# Shaping a nanobody against a DUF4279 protein

One arginine stood out on this target, a DUF4279 domain-containing protein from Burkholderiaceae. In the starting model, it drew a cluster of the nanobody's polar and acidic side chains around it. Every structure and outcome here was computed, and none was measured.

Target sequence: MTNHPLAYATFHVMGNAVVPMFWTEYFSLSPDTAIAKGEPFVTPSGRLAGPGRVGLWGSSSKRFIHSNDLTPHLRFLVQRLNLARVDLPQVVAEKEVKLRFFCYWNTRSGDRVTDIPQDIRTMMEALGGTIEIDEYRD

Starting nanobody: QVQLAESGGGLVQPGGSLRLSCSASGGSGGIFMMGWYRQAPGKQRELVASIFSFFGGDTNYADSVKGRFTISRDNVEKRVYLEMNNLKPEDTAVYYCNADLDDGDYWGQGTQVTVSS

This is the structural model for those sequences.
């Protein structure tokens, strides 16, 4: 069992207007994290927390991709969620949400450089979304 | 095995300030949430403040501390802080650091905060 990844990614739909069930149905995929603003939610450890101040629908690559580089994780999420679908920019605008890749990155002693593919950066920019690095060091 | 260590507690007069610090050591993977809880004698442990890594450091506070307490974090150094201002006798409690990860939640040993004249 692998307990010490150095990289993984989570795709987020976030904002005050997130209705997690809509995104579960839209992507046909149950999320790892589902927060509706103002409602209690379940943390990764299984603990009830909240209320949420901002809504979130999140789907992680962690359980599926075991690379210590970001590219395989990001490619997996793009394919799994079919993020190239043509209607996504309009749905994002209509639902008033923001998209994000939230990337766990352990740089160890500062000697690792993130490997985010340019085509994925371009896709996220076109969606008005972001790619954020959550950096940790050993 | 994540270990949490609190510091900064103590005795302070009403209206005073304290800064709690918590350091995390060990473990691997992203920390979903860090926070501070408190427990007064005869009461259940209650959330004081929490901070999420996902939301660019979005925070949540108990109503009783809003405007007086500020939580912050440093992920690179794996630390979380609680700045407590305008302290009141009802803030007297043992304060516990908490971190929530996908392999479990972790708690510090607690640090006593006493607000008394």
């Amino acid at each position: 069992m692998t307990n010490h990844p150095l990289a993984y990614a989570t795709f987020h739909v976030m904002g005050n207007a997130v209705v997690p069930m809509f995104w579960t149905e839209y992507f046909s995929l149950s999320p790892d994290t589902a927060i509706a603003k103002g409602e209690p939610f379940v943390t990764p450890s299984g603990r009830l927390a909240g209320p949420g101040r901002v809504g979130l629908w999140g789907s992680s690559s962690k359980r599926f991709i075991h690379s210590n580089d970001l590219t395989p994780h990001l490619r997996f999420l793009v394919q799994r969620l079919n993020l190239a679908r043509v209607d996504l920019p309009q749905v994002v605008a209509e639902k008033e949400v923001k998209l994000r890749f939230f990337c766990y990155w352990n740089t160890r002693s500062g000697d690792r450089v993130t490997d985010i593919p340019q085509d994925i950066r371009t896709m996220m920019e076109a969606l008005g979304g972001t790619i954020e690095i959550d950096e940790y060091r050993d | 095995q994540v270990q949490l260590a609190e510091s900064g507690g103590g005795l302070v007069q009403p209206g005073g300030s304290l800064r709690l610090s918590c350091s995390a050591s060990g473990g691997s993977g992203g920390i979903f949430m860090m926070g501070w809880y408190r427990q007064a004698p005869g009461k259940q442990r209650e959330l004081v403040a929490s901070i999420f890594s996902f939301f660019g450091g979005d925070t949540n506070y108990a109503d009783s501390v809003k405007g007086r307490f500020t939580i912050s974090r440093d992920n690179v150094e794996k630390r979380v802080y609680l700045e407590m201002n305008n302290l009141k006798p009802e803030d007297t409690a043992v304060y516990y650091c908490n971190a929530d990860l996908d392999d479990g939640d972790y708690w510090g040993q607690g640090t006593q905060v006493t607000v008394s004249s």

Numbering is sequential along each chain, with no antibody scheme applied. That arginine was target R47, approached by the nanobody's CDR3 loop and framework. CDR2 lay against target F41, R53 and L56, while CDR1 reached target Y8 and Y136. Each design added mutations to the current lead, initially the starting nanobody.

## G30W and D100S

G30W in CDR1 with D100S in CDR3 ranked far lower. G30 had hydrogen-bonded through its backbone to target Y8, while D100 had bonded to target T43 and S45 and formed a salt bridge with R47. The variant could not be placed reliably, so added bulk and lost charge both remained possible causes.

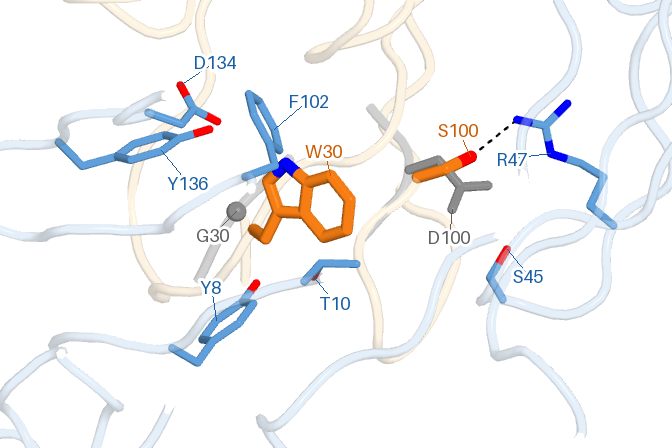
G30W and D100S near target Y8, S45 and R47, with old side chains gray, new ones orange and target residues blue. These views use one predicted model apiece and draw its polar contacts as dashes; the description keeps to bonds found in a majority of the models.

## F52Y and D100T

F52Y in CDR2 with D100T in CDR3 was favored by the calculation and became the current lead. Y52 kept the ring contact with target F41. T100 rested against target T43 and replaced the salt bridge to R47 with a hydrogen bond, while the binder's D105 gained contacts with target S45 and R47. Threonine's methyl and hydroxyl may suit this partly polar spot, though the pair shared the credit.

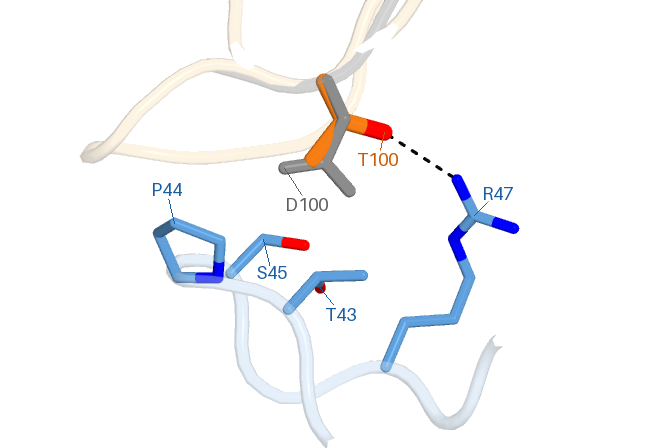
D100T beside target T43, P44, S45 and R47.

## D58Y

D58Y in CDR2 ranked about the same and was not kept. Aspartate's salt bridge with target R53 gave way to a hydrogen bond with that residue's backbone, and close contact persisted. The exchange appeared roughly even.

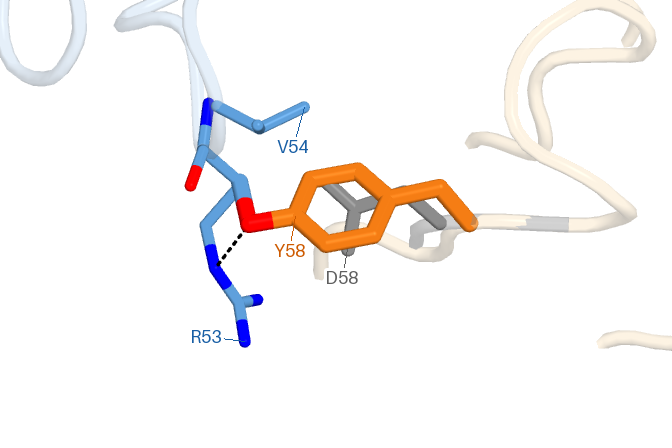
D58Y beside target R53 and V54.

## F55V

F55V in CDR2 made no clear difference in silico, leaving the lead unchanged. Phenylalanine had covered target I35, V54, G55 and L56, whereas valine reached only V54. The large ring seemed dispensable, perhaps helped by a new hydrogen bond from the binder's Y52 to the target G50 backbone.

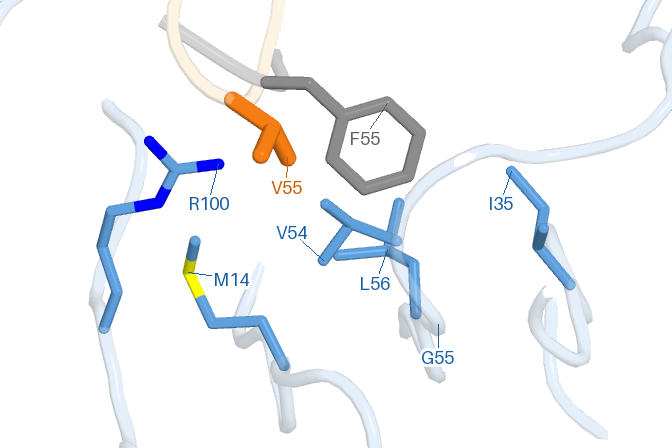
F55V near target I35, V54, G55 and L56.

## F54I and D58N

F54I with D58N, both in CDR2, tied with the lead and was set aside. I54 lost target I35 but retained L56, F102 and a backbone hydrogen bond to R100, suggesting that another hydrophobic side chain could serve. Neutral N58 gave up the salt bridge and only grazed target R53.

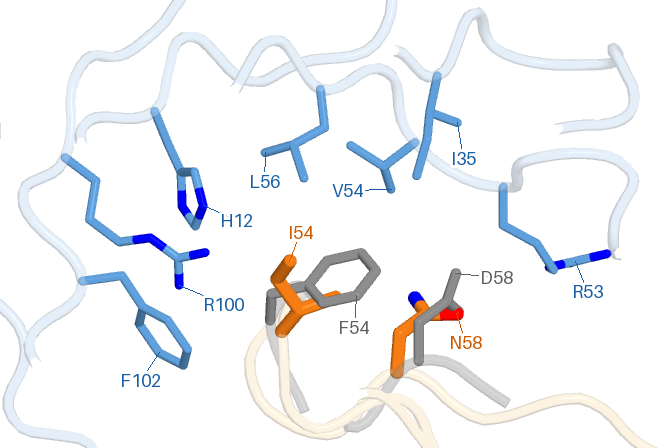
F54I and D58N near target I35, R53, L56 and F102.

## S28T and F55G

S28T in CDR1 with F55G in CDR2 outperformed the lead in silico, and both were carried forward. T28 stayed against target H4. G55 traded hydrophobic contacts for a backbone hydrogen bond to target E132. Binder D58 lost its salt bridge with target R53, while framework K78 gained one with target D134. Glycine's flexibility may have let the nanobody settle differently, but neither mutation was tested alone.

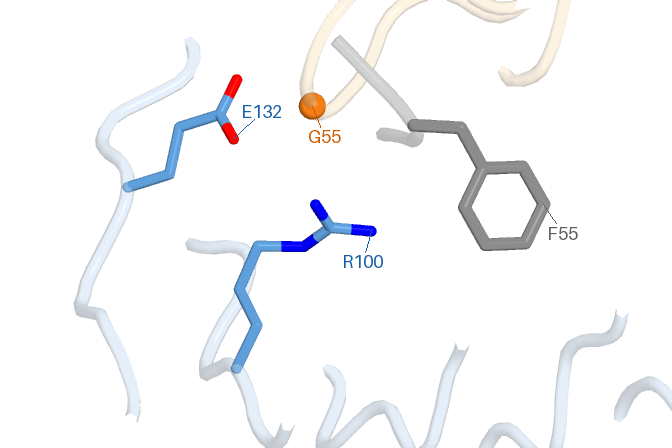
F55G near target R100 and E132, with the old binder overlaid on the new pose.

## T100S and D102I

T100S with D102I, both in CDR3, was a much poorer predicted binder. T100 had contacted target T43 and R47, and D102 had paired with target K62. Serine lacks threonine's methyl and isoleucine cannot form a salt bridge, but without a trustworthy model of the complex, neither loss could be singled out.

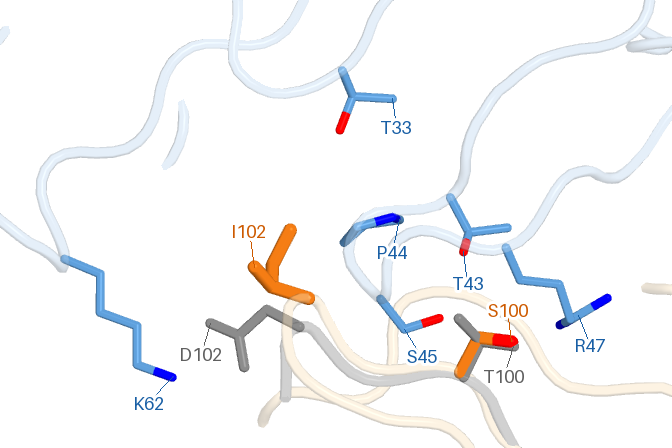
D102I and T100S near target T43, R47 and K62, with the variant overlaid on the earlier design's pose.

## G29F

G29F in CDR1 was strongly disfavored by the calculation. Like glycine, the new ring only brushed target Y104 and Y136. Meanwhile, binder I31 lost its packing against target Y136, and K78 lost its salt bridge. The bulk probably disturbed the loop without adding a useful contact.

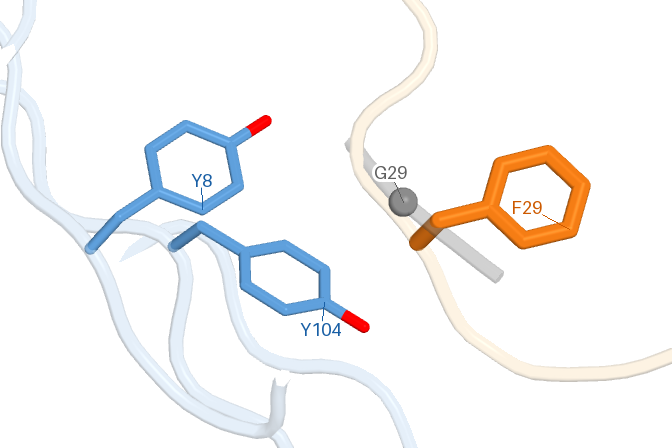
G29F near target Y8 and Y104.

## Y52F and D105P

Y52F in CDR2 with D105P in CDR3 underperformed badly in silico. Y52 had leaned on target V54, and D105 had bonded to target S45 and paired with R47. No dependable pose emerged. Since F52 had been compatible with the starting complex, the uncharged, rigid proline was the likelier cause.

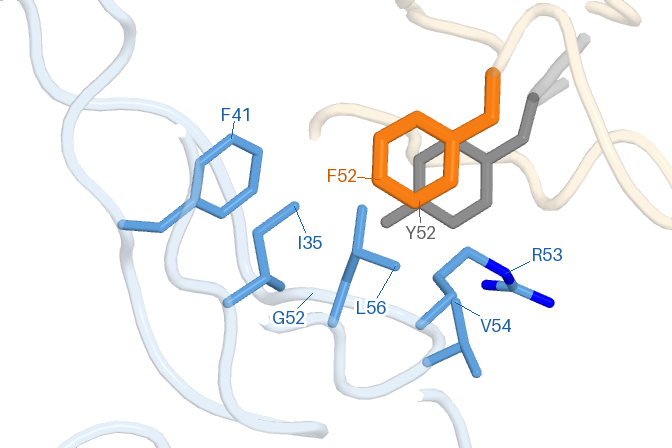
Y52F near target F41, R53 and V54.

## S53G and D58Y

S53G with D58Y, both in CDR2, ranked higher and took over as the current lead. Position 53 hardly met the target before or after. Y58 lay against target R53 and V54, where D58 had reached only V54. Binder Y52 also engaged target R53, and F54 regained its backbone bond to target R100. D58Y alone had been neutral earlier, so the tyrosine may have needed a more flexible loop.

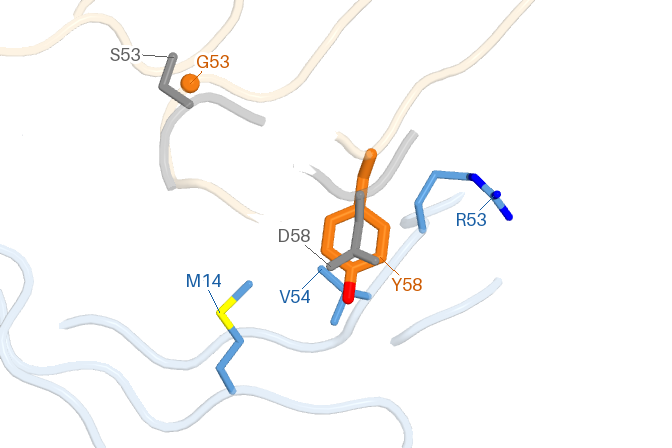
D58Y and S53G near target M14, R53 and V54.

## G29F and Y58D

G29F in CDR1 with Y58D in CDR2 ranked far below the lead. This time F29 contacted target Y136, but binder I31 lost its packing there and G30 lost its bond to target Y8. D58 largely let go of target R53 and V54. Again, the ring at 29 seemed to displace its neighbors' contacts.

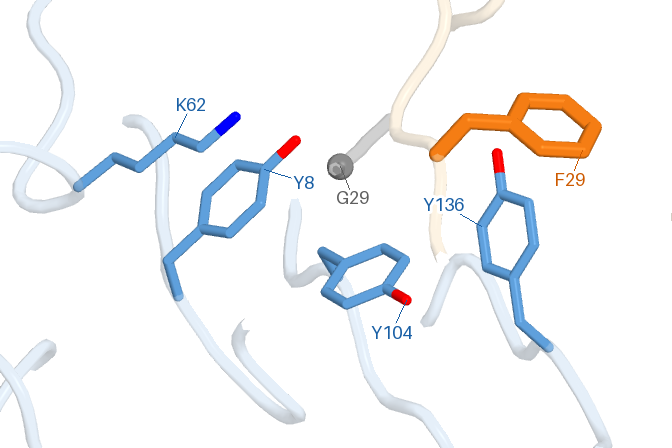
G29F near target Y8, K62, Y104 and Y136.

## I31H

I31H in CDR1 was a better predicted binder and became the current lead. Both residues nestled against target Y136 and hydrogen-bonded to it through the backbone. Histidine's flat, polar ring may suit a tyrosine neighbor, but the unchanged contacts did not explain the gain.

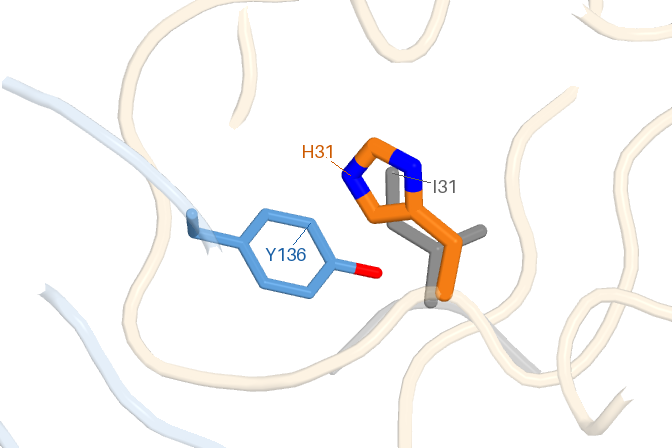
I31H beside target Y136.

## G30F and Y58T

The calculation heavily disfavored G30F in CDR1 with Y58T in CDR2. F30 kept the backbone bond to target Y8 and reached target F102, but binder H31 lost its hold on target Y136. The shorter T58 scarcely reached target R53 and V54. Crowding in one loop and lost coverage in the other could both have contributed.

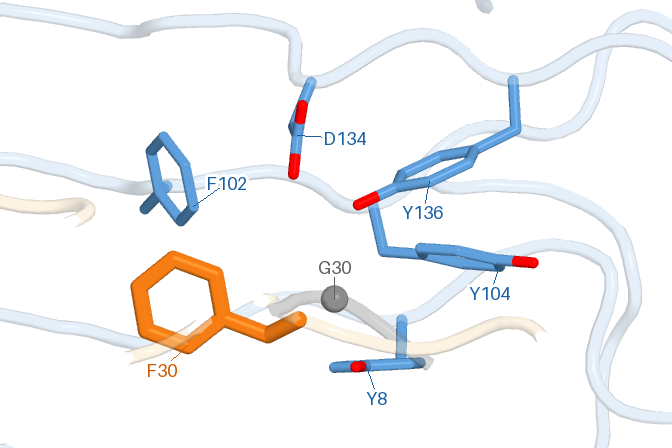
G30F near target Y8, F102 and Y136.

## T28I and G53S

T28I in CDR1 with G53S in CDR2 ranked lower. T28 had touched target H4 and made a backbone bond to target K62, whereas I28 moved to target Y136, which binder H31 no longer contacted. Position 53 remained peripheral. The more hydrophobic isoleucine may have pulled CDR1 out of place, though the serine could also have mattered.

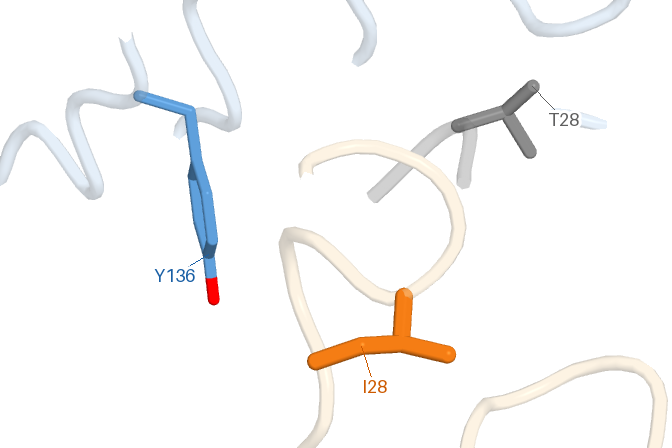
T28I beside target Y136, with the old binder overlaid on the new pose.

## Y52M and G104Q

Y52M in CDR2 with G104Q in CDR3 came out level with the lead and was not adopted. Methionine kept target F41 but lost tyrosine's contacts with R53 and V54. Position 104 only skimmed target S45 either way. New contacts, including a hydrogen bond from binder N60 to target R53, may have compensated.

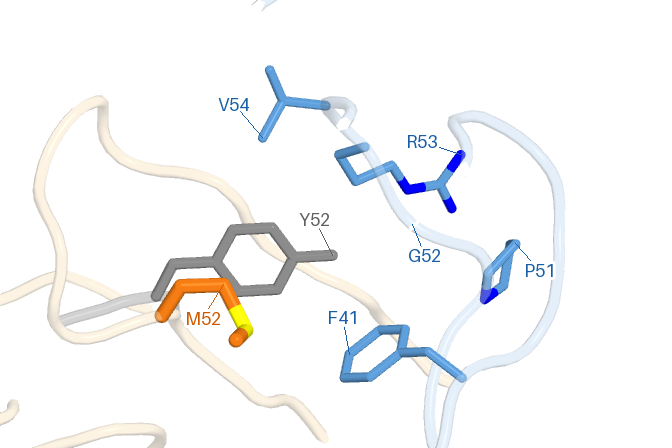
Y52M near target F41, R53 and V54.

## N98I and D105H

N98I with D105H, both in CDR3, fell far down the ranking, and its placement was uncertain. N98 had made only marginal contact with target R47, whereas D105 had formed a salt bridge with it and bonded to target S45. Losing that acid was a plausible cause, although N98I was not tested separately.

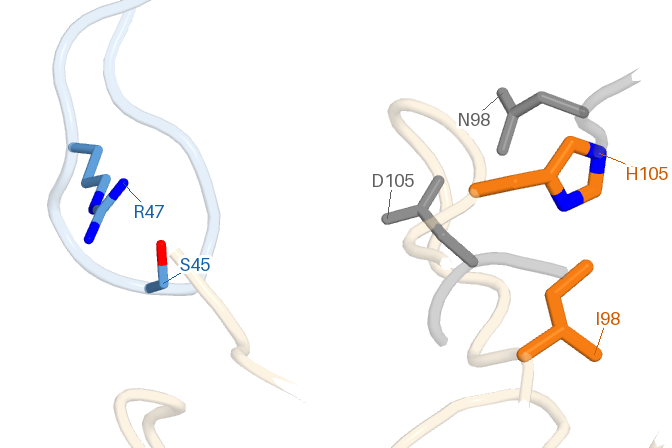
D105H and N98I near target S45 and R47.

## T100D

T100D in CDR3 was a far poorer predicted binder. Aspartate restored hydrogen bonds to target T43 and S45 and the salt bridge with R47. Yet over in CDR1, H31 lost target Y136 and T28 lost target K62. Richer local bonding may have held the nanobody in a position that suited CDR1 less well.

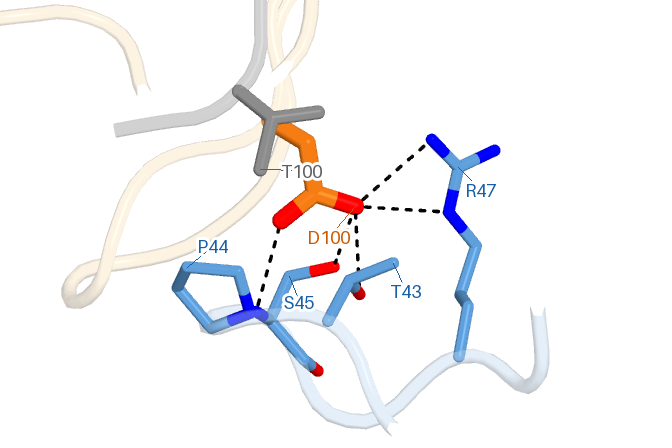
T100D beside target T43, P44, S45 and R47.

## The final design

The best design was the lead established by I31H. It carried S28T, I31H, F52Y, S53G, F55G, D58Y and D100T, ranked far above the start, and had a confidently predicted interface.

Final nanobody: QVQLAESGGGLVQPGGSLRLSCSASGGTGGHFMMGWYRQAPGKQRELVASIYGFGGGYTNYADSVKGRFTISRDNVEKRVYLEMNNLKPEDTAVYYCNATLDDGDYWGQGTQVTVSS

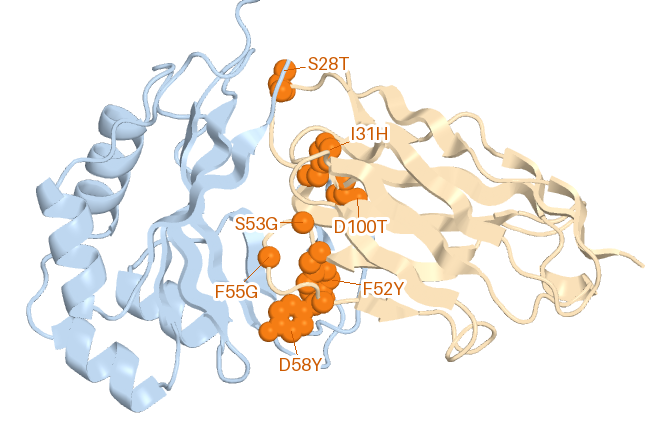
The final complex, with the target pale blue, the binder pale orange and side chains that differ from the start as orange spheres.

## What this target wants

Around target R47, the predictions favored a small, neutral threonine at binder position 100 and an acid at 105, supported by framework Y37. Binder D102 supplied the matching charge for target K62, and K78 did the same for target D134.

In CDR1, they favored histidine at 31 against target Y136, with threonine at 28 and glycines at 29 and 30. Binder F32 covered target F41, T43 and P44.

In CDR2, the preferred arrangement put tyrosines at 52 and 58 against target R53 and V54, and a hydrophobic residue at 54 against target L56 and F102, flanked by glycines. Methionine at 52 and isoleucine at 54 appeared tolerable. Many of these preferences came from paired mutations and remain tentative.

The predictions argued against bulky rings at binder positions 29 and 30, aspartate at 100 in the final design, and probably the removal of the acids at 102 and 105. Above all, they favored keeping residue 31 against target Y136: every design seen to lose that packing ranked lower, even when it gained contacts elsewhere.